Nanobody substitutions against a BTB domain-containing protein

The target is a BTB domain-containing protein from Panagrolaimus.

Target sequence: MSFLSATEKLFESKEDSDVTFIIDRKELHAHQLILINRSSVFKAMIKGPMAPANQIHEISDPKVTFNDFNNFLKFLYTDKCDIRNYEHAEVLLHLN

Starting nanobody sequence: EVQLVESGGGLVQAGGSLRLSCVASGISLRYNLVAWYRQPPGNERDWVATIHVIITNYADSVKGRFTVSRDNAKNTLYLQMNSLEPEDTATYYCWDDRSKIWGQGTLVTVSS

Predicted starting complex, target first:
Amino acid sequence: MSFLSATEKLFESKEDSDVTFIIDRKELHAHQLILINRSSVFKAMIKGPMAPANQIHEISDPKVTFNDFNNFLKFLYTDKCDIRNYEHAEVLLHLN
Amino acid sequence: EVQLVESGGGLVQAGGSLRLSCVASGISLRYNLVAWYRQPPGNERDWVATIHVIITNYADSVKGRFTVSRDNAKNTLYLQMNSLEPEDTATYYCWDDRSKIWGQGTLVTVSS
Repeated sequence: MSFLSATEKLFESKEDSDVTFIIDRKELHAHQLILINRSSVFKAMIKGPMAPANQIHEISDPKVTFNDFNNFLKFLYTDKCDIRNYEHAEVLLHLN
Repeated sequence: EVQLVESGGGLVQAGGSLRLSCVASGISLRYNLVAWYRQPPGNERDWVATIHVIITNYADSVKGRFTVSRDNAKNTLYLQMNSLEPEDTATYYCWDDRSKIWGQGTLVTVSS
């Protein structure tokens, strides 16, 4: 089994998630260890002084949809990119 | 050379308002995670607010009173401070997370 297949299963299961994003009034659960090692912005959000004690992060930019954010997180786990709205991809790429 | 220069500090009475500016040169702030910190006299530097393209957040002590914003055309970060209280007295610094550079600070004194 590939590393890619294993991390994709982790992303889909959300098992042992330790960080939550609120976007479009929906919860999206994820794993800090993956995010902080793949994105300096998430490292600042999760480990820096802005980090809430409960690790629930509200995403306020109306141009970022739940599906775009979910696809970006999946990219951080798997290196698979499924960007369907090109005009939003630039914003999400700066998360890395 | 990357520089951040804060301005707009001064003396203000409790209940008043003040707007701080942080002008960047040598880098663009547009996509960076940038923040305001403050250092009260005799105390450590405390986080105040952060702005990024996807997220903006504030320390609990300033929520509802302070608003961070950015003007990308001017490469400038702002902090609008309303309903100021004496405990808001501090030197205010801007910080750019990408370059790891601090500004020199601007002093805010809130009198009762």

All structures and binding effects here are computed predictions that only experiments could confirm.

Q: The starting design is the first baseline. Its V34, in CDR1, makes no steady contact with the target. What does V34L do?

A: The modelled interaction gets weaker, and V34 stays. L34 makes no steady contact either, but binder Y37 and W47 lose target P49, and target M50 trades binder I55 for L33. The larger side chain may act indirectly, by nudging its neighbours.

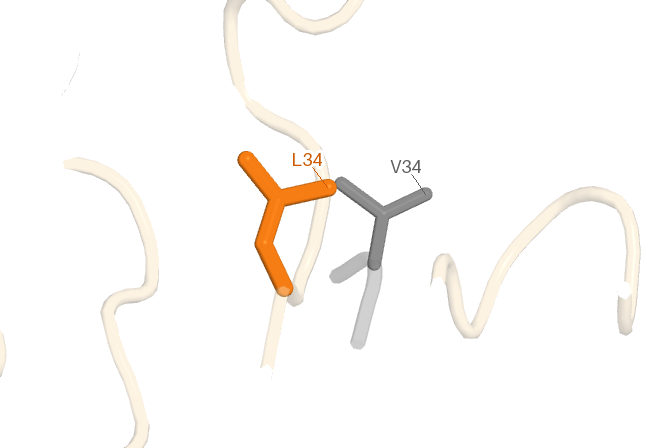
V34L is shown with no target residue near enough to draw; in the close-ups, old side chains are gray, new ones orange and target residues blue. Dashes in these pictures mark polar contacts in a single prediction; the description keeps to bonds found in a majority of the models.

Q: Binder I54, in CDR2, lies against target I59 and L95, and its backbone hydrogen-bonds to that of target S60. How does I54Q fare?

A: It is strongly disfavored by the calculation, and no reliable pose emerges. A polar amide is probably a poor replacement for a branched hydrocarbon between nonpolar neighbours. The baseline stands.

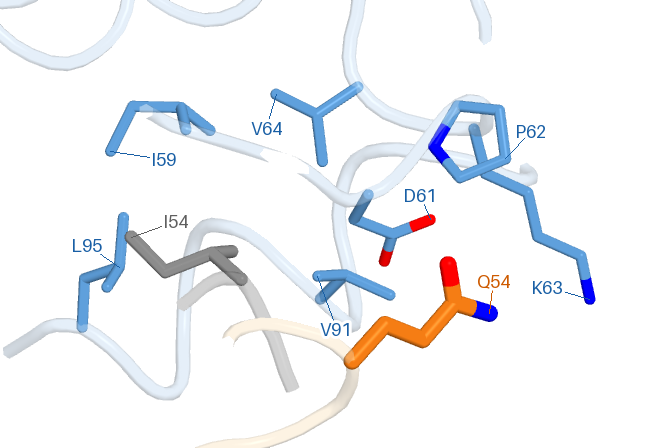
I54Q is overlaid on the earlier design's pose, near target I59, V64, V91 and L95.

Q: Binder Y31, in CDR1, hydrogen-bonds to target E90 and rests on target H94, while T56 in CDR2 only grazes target S60. What follows from Y31R+T56A?

A: The modelled interaction gets stronger, and this becomes the baseline. R31 touches and hydrogen-bonds to target H94, and the A56 backbone pairs with that of E58 in a target strand. The pose shifts: binder L33 and T50 reach target M45, while binder Y37 and W47 leave target P49. Better backbone pairing may contribute, but neither substitution is tested alone.

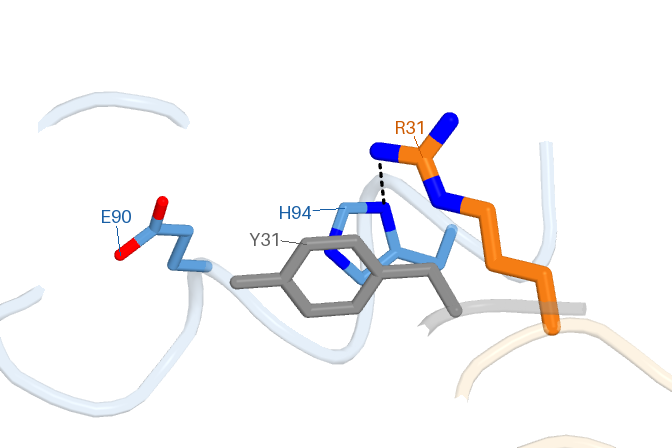
Y31R is shown beside target E90 and H94.

Q: Binder R31 now bonds to target H94, and V53 in CDR2 touches target V41, H94 and L95. What about R31Y+V53T?

A: The calculation disfavors the pair, and it is dropped. Y31 touches target H94 without the hydrogen bond, and T53 keeps only target L95. Threonine resembles valine in shape, but its hydroxyl may suit this largely nonpolar patch less well. Either change could carry the cost.

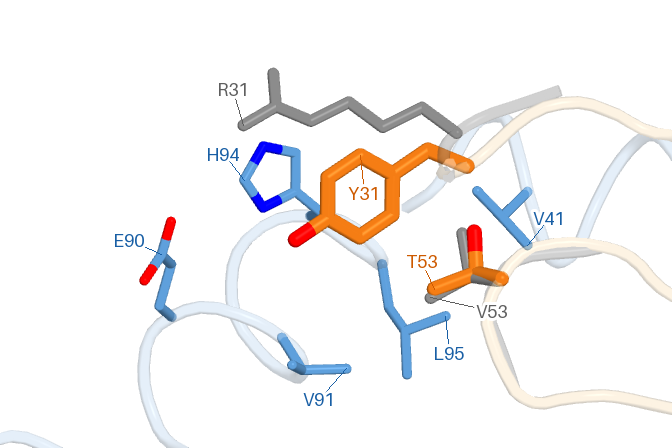
V53T and R31Y appear with target V41, E90, V91, H94 and L95.

Q: In the current baseline, binder I54 sits among target I59, D61, V64, V91 and L95, with its backbone bonded to target S60. What happens with I54K?

A: The modelled interaction gets much weaker, leaving no trustworthy pose, so I54 remains. Lysine could in principle pair with target D61, but burying a charge among the other, nonpolar residues probably costs more than that would repay.

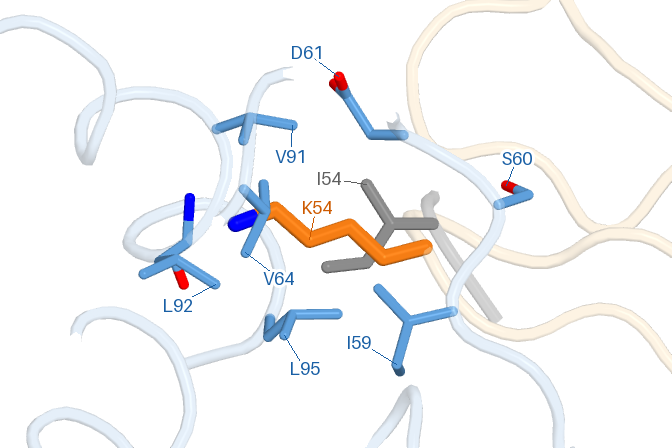
I54K is overlaid on the earlier design's pose, among target I59, D61, V64, V91 and L95.

Q: Binder A35, in CDR1, brushes target M50, and I55 in CDR2 nestles against target F42, M45, H57 and L95. How does A35P+I55V turn out?

A: It is heavily disfavored by the calculation and is not kept. The complex cannot be placed with confidence. Proline removes a backbone hydrogen-bond donor and may distort the nanobody, while valine may underfill a hydrophobic pocket; the trial cannot separate these effects.

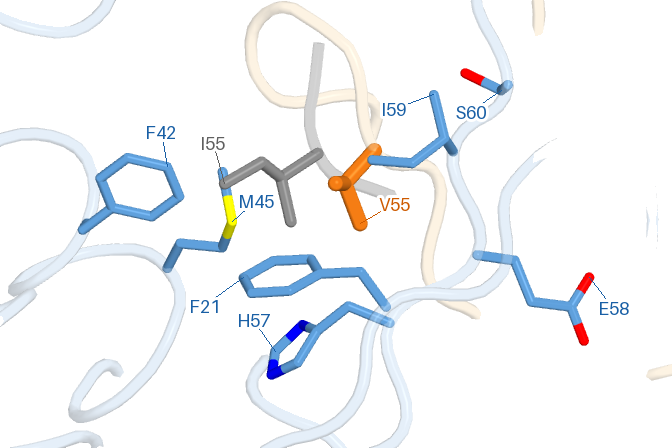
I55V is shown with target F21, F42, M45, H57 and I59.

Q: In CDR1, binder R30 touches and hydrogen-bonds to target H94, and binder L33 lies on target M45 and M50. What does R30Y+L33H bring?

A: The modelled interaction becomes far weaker, and the baseline holds. There is no dependable pose to inspect. Histidine may be too polar for the methionine surface, though tyrosine at binder position 30 could also be responsible.

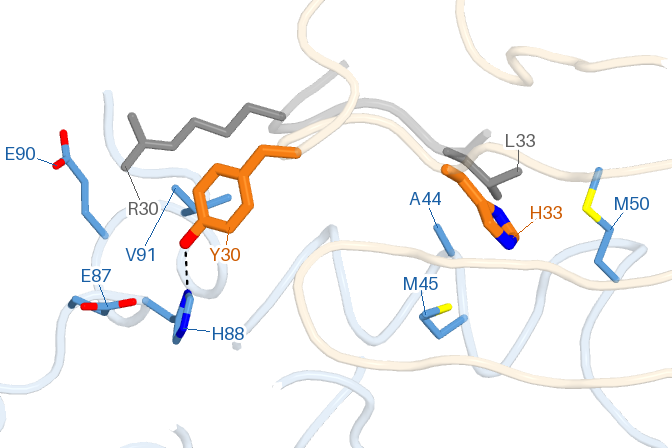
R30Y and L33H appear with target A44, M45, M50, E90 and V91.

Q: Binder L33 contacts those same target methionines, and the binder A56 backbone pairs with target E58. What is the effect of L33Y+A56G?

A: The calculation strongly disfavors it and finds no convincing pose, so neither substitution is kept. Tyrosine might crowd the methionines, and glycine might loosen the backbone that pairs with the target strand.

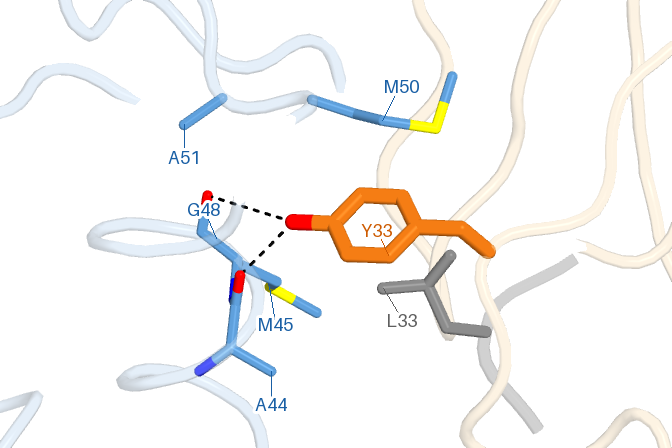
L33Y is shown near target A44, M45, G48, M50 and A51.

Q: Binder I54 has mostly nonpolar neighbours, including target I59, V64, V91 and L95. How does the aromatic substitution I54F do?

A: The modelled interaction gets much weaker, with no reliable pose, and isoleucine stays. Hydrophobicity alone seems insufficient here, and a broad, rigid ring may not fit the space.

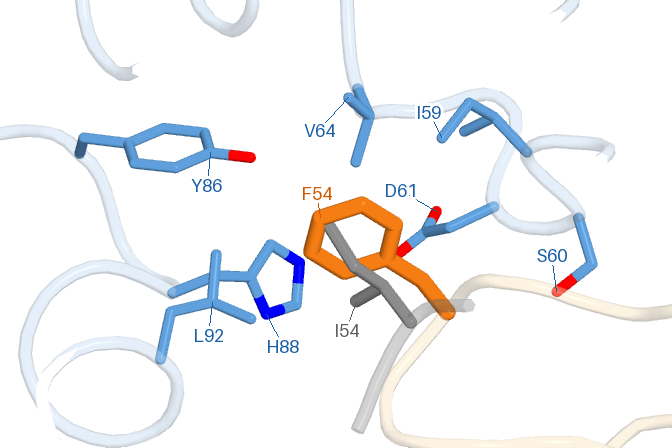
I54F is shown among target I59, V64, Y86, H88 and L92.

Q: Binder I51, in CDR2, makes only glancing contact with target S60. What comes of I51T?

A: It is sharply disfavored by the calculation, yields no credible pose and is set aside. So light a contact does not explain the result. This position usually faces a nanobody's core, so a polar residue may unsettle the support for CDR2.

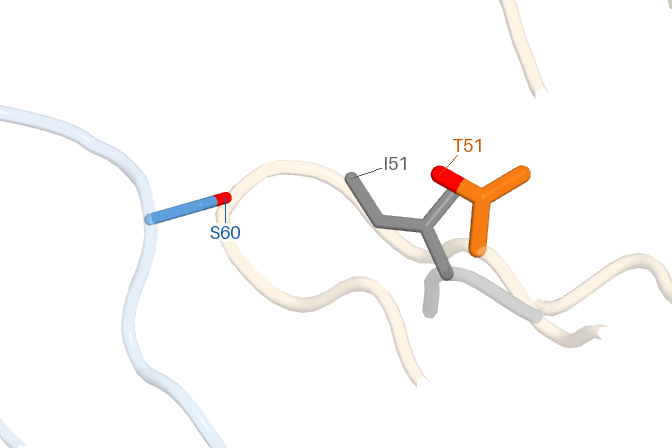
I51T is shown beside target S60.

Q: Binder R30 hydrogen-bonds to target H94, and binder A56 pairs through its backbone with target E58. Where does R30E+A56T lead?

A: To a weaker modelled interaction, so the baseline is unchanged. E30 scarcely reaches target H94, and binder I55 loses target L95. T56 keeps the backbone pairing and even adds a hydrogen bond to the target E58 backbone. The losses may outweigh that bond, though each substitution's share is unknown.

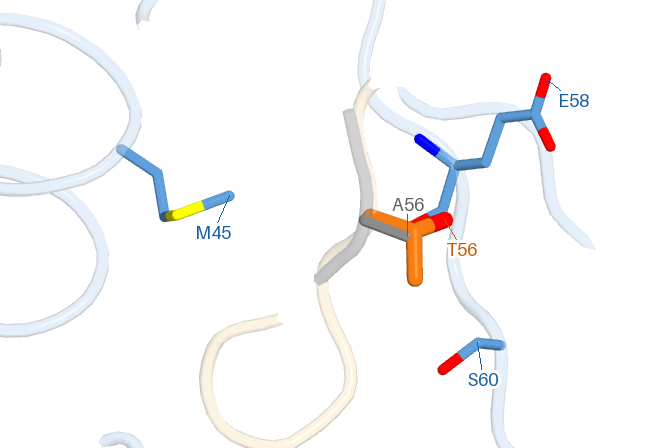
A56T appears with target M45, E58 and S60.

Q: Binder I54 fills the space beside target I59, V64 and L95 with a branched side chain. What does the unbranched I54M do?

A: The calculation disfavors it by a wide margin, and the pose is uncertain. Methionine is nonpolar and similar in size, so its shape and flexibility are the likelier problem. I54 is retained.

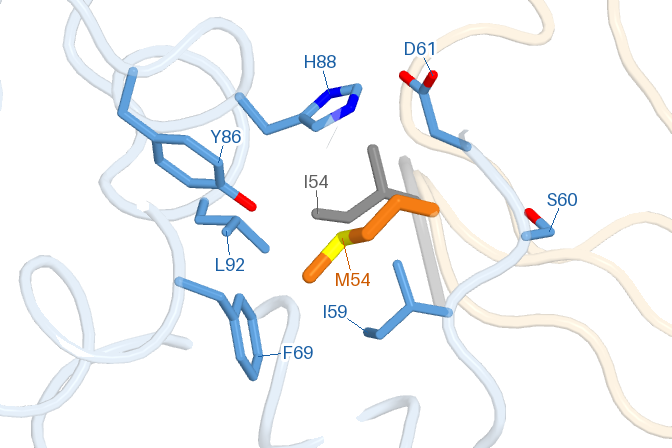
I54M is shown with target I59, F69, Y86, H88 and L92.

Q: Binder N57, in CDR2, touches target M45 and P52 and hydrogen-bonds to target H57. How does N57S fare?

A: It is favored by the calculation and joins the baseline. Binder S57 keeps only target P52, giving up the hydrogen bond and the methionine contact. The contacts do not account for the gain; perhaps a smaller side chain lets the neighbouring residues settle more comfortably.

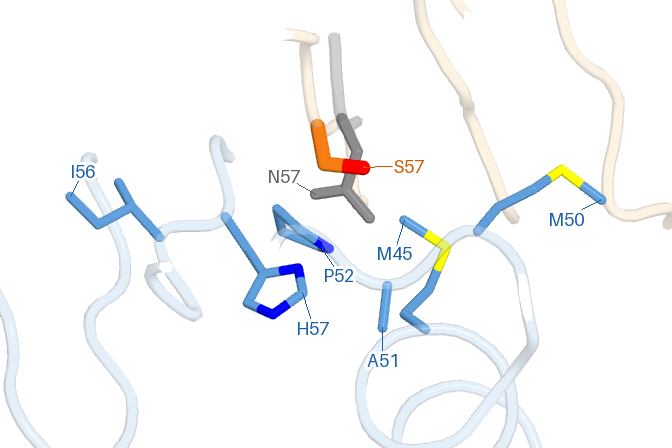
N57S appears with target M45, M50, P52 and H57.

Q: Binder I54 still contacts target I59, D61, V64, V91 and L95, and bonds to target S60. What happens with its isomer, in I54L?

A: The modelled interaction gets far weaker, no dependable pose is found, and I54 stays. Like glutamine, lysine, phenylalanine and methionine, leucine lacks a branch at the beta carbon. That branch may both fit the site and favor the extended backbone that bonds to target S60.

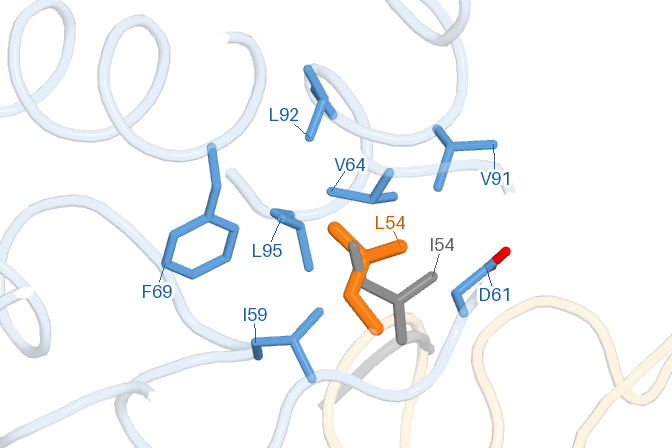
I54L is shown among target I59, V64, F69, V91 and L95.

Q: In this baseline, binder R30 only skims target H94. What does R30L change?

A: The modelled interaction is about the same, and the baseline keeps R30. Leucine skims target H94 just as lightly, which suggests that the positive charge contributes little in this pose.

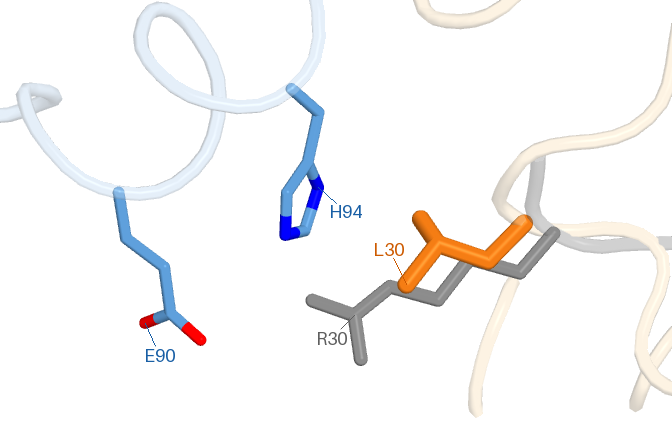
R30L is shown near target E90 and H94.

Q: Binder H52, in CDR2, leans on V41 and M45 in a target helix. How does H52V turn out?

A: The calculation strongly disfavors it, so H52 remains. Valine touches the same target residues, and the list of partners therefore offers no explanation. The flat histidine ring may cover the helix or brace CDR2 in a way that valine cannot.

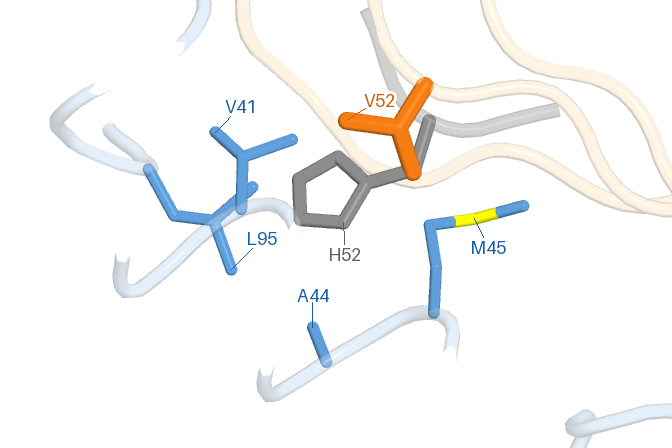
H52V appears with target V41, A44, M45 and L95.

Q: Binder R30 lies at the fringe of target H94, while binder R31 rests on that histidine and hydrogen-bonds to it. What follows from R30E+R31Y?

A: The modelled interaction gets stronger, and both substitutions enter the baseline. E30 has no steady target contact, and Y31 lies against target V91 and L95. Binder W47 gains target P52, and binder I54 trades target I59 and V64 for H88. Aromatic packing on a nonpolar patch may help, but the credit cannot be divided. Each substitution appears earlier in a disfavored pair, so its partner or the surrounding sequence probably matters.

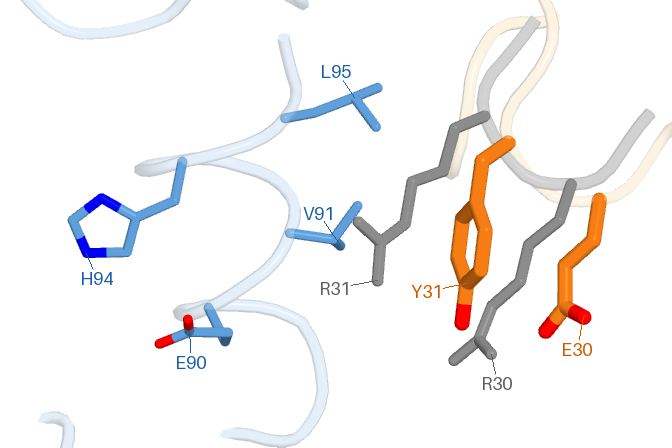
R31Y and R30E are shown with target E90, V91, H94 and L95.

Q: Binder Y31 now covers target V91 and L95, and Y58 in CDR2 rests against target E58. What about Y31H+Y58F?

A: The modelled interaction weakens, and the pair is left out. H31 touches target H94 in place of the nonpolar patch, while F58 keeps target E58. Binder V53 also slips from target V91 and L92 to L95. These shifts point toward position 31, though the missing hydroxyl at binder position 58 may matter too.

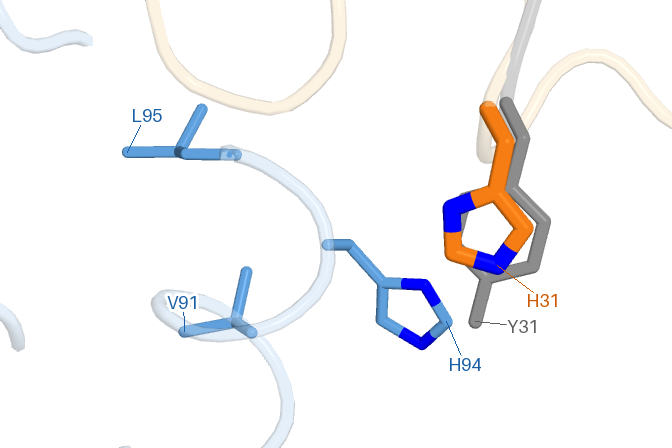
Y31H appears with target V91, H94 and L95.

The best design overall carries R30E+T56A+N57S, with binder position 31 back at its original tyrosine. Its modelled interaction is much stronger than that of the start, and its interface is predicted with confidence.

Final nanobody sequence: EVQLVESGGGLVQAGGSLRLSCVASGISLEYNLVAWYRQPPGNERDWVATIHVIIASYADSVKGRFTVSRDNAKNTLYLQMNSLEPEDTATYYCWDDRSKIWGQGTLVTVSS

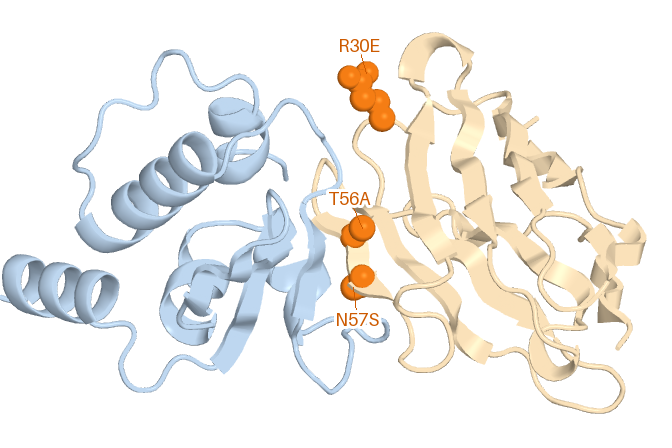
The whole final complex is shown with the target pale blue, the binder pale orange and the side chains that differ from the start as orange spheres.

For this target, the predictions favor a binder whose CDR2 combines backbone pairing with closely fitted nonpolar side chains. Binder I54 and A56 bond to the backbone of target S60 and E58, respectively. Binder I55 sits among target F21, F42, M45, H57 and F69, binder V53 meets target V41, V91 and L92, and binder H52 covers target V41 and M45. Single substitutions support isoleucine at binder position 54, histidine at 52 and the small serine at 57. The case for V53, I55 and A56 rests on contacts and paired changes.

Around that centre, the favored design places binder Y31 on target V91 and L95, and gathers binder L33, Y37, W47 and W95 around target M50. Binder position 30 appears not to need a positive charge. The predictions argue against replacing binder I54, even with leucine, and more tentatively against adding polarity at binder positions 33 and 53. They also favor leaving binder V34 and I51 alone, although these hardly meet the target.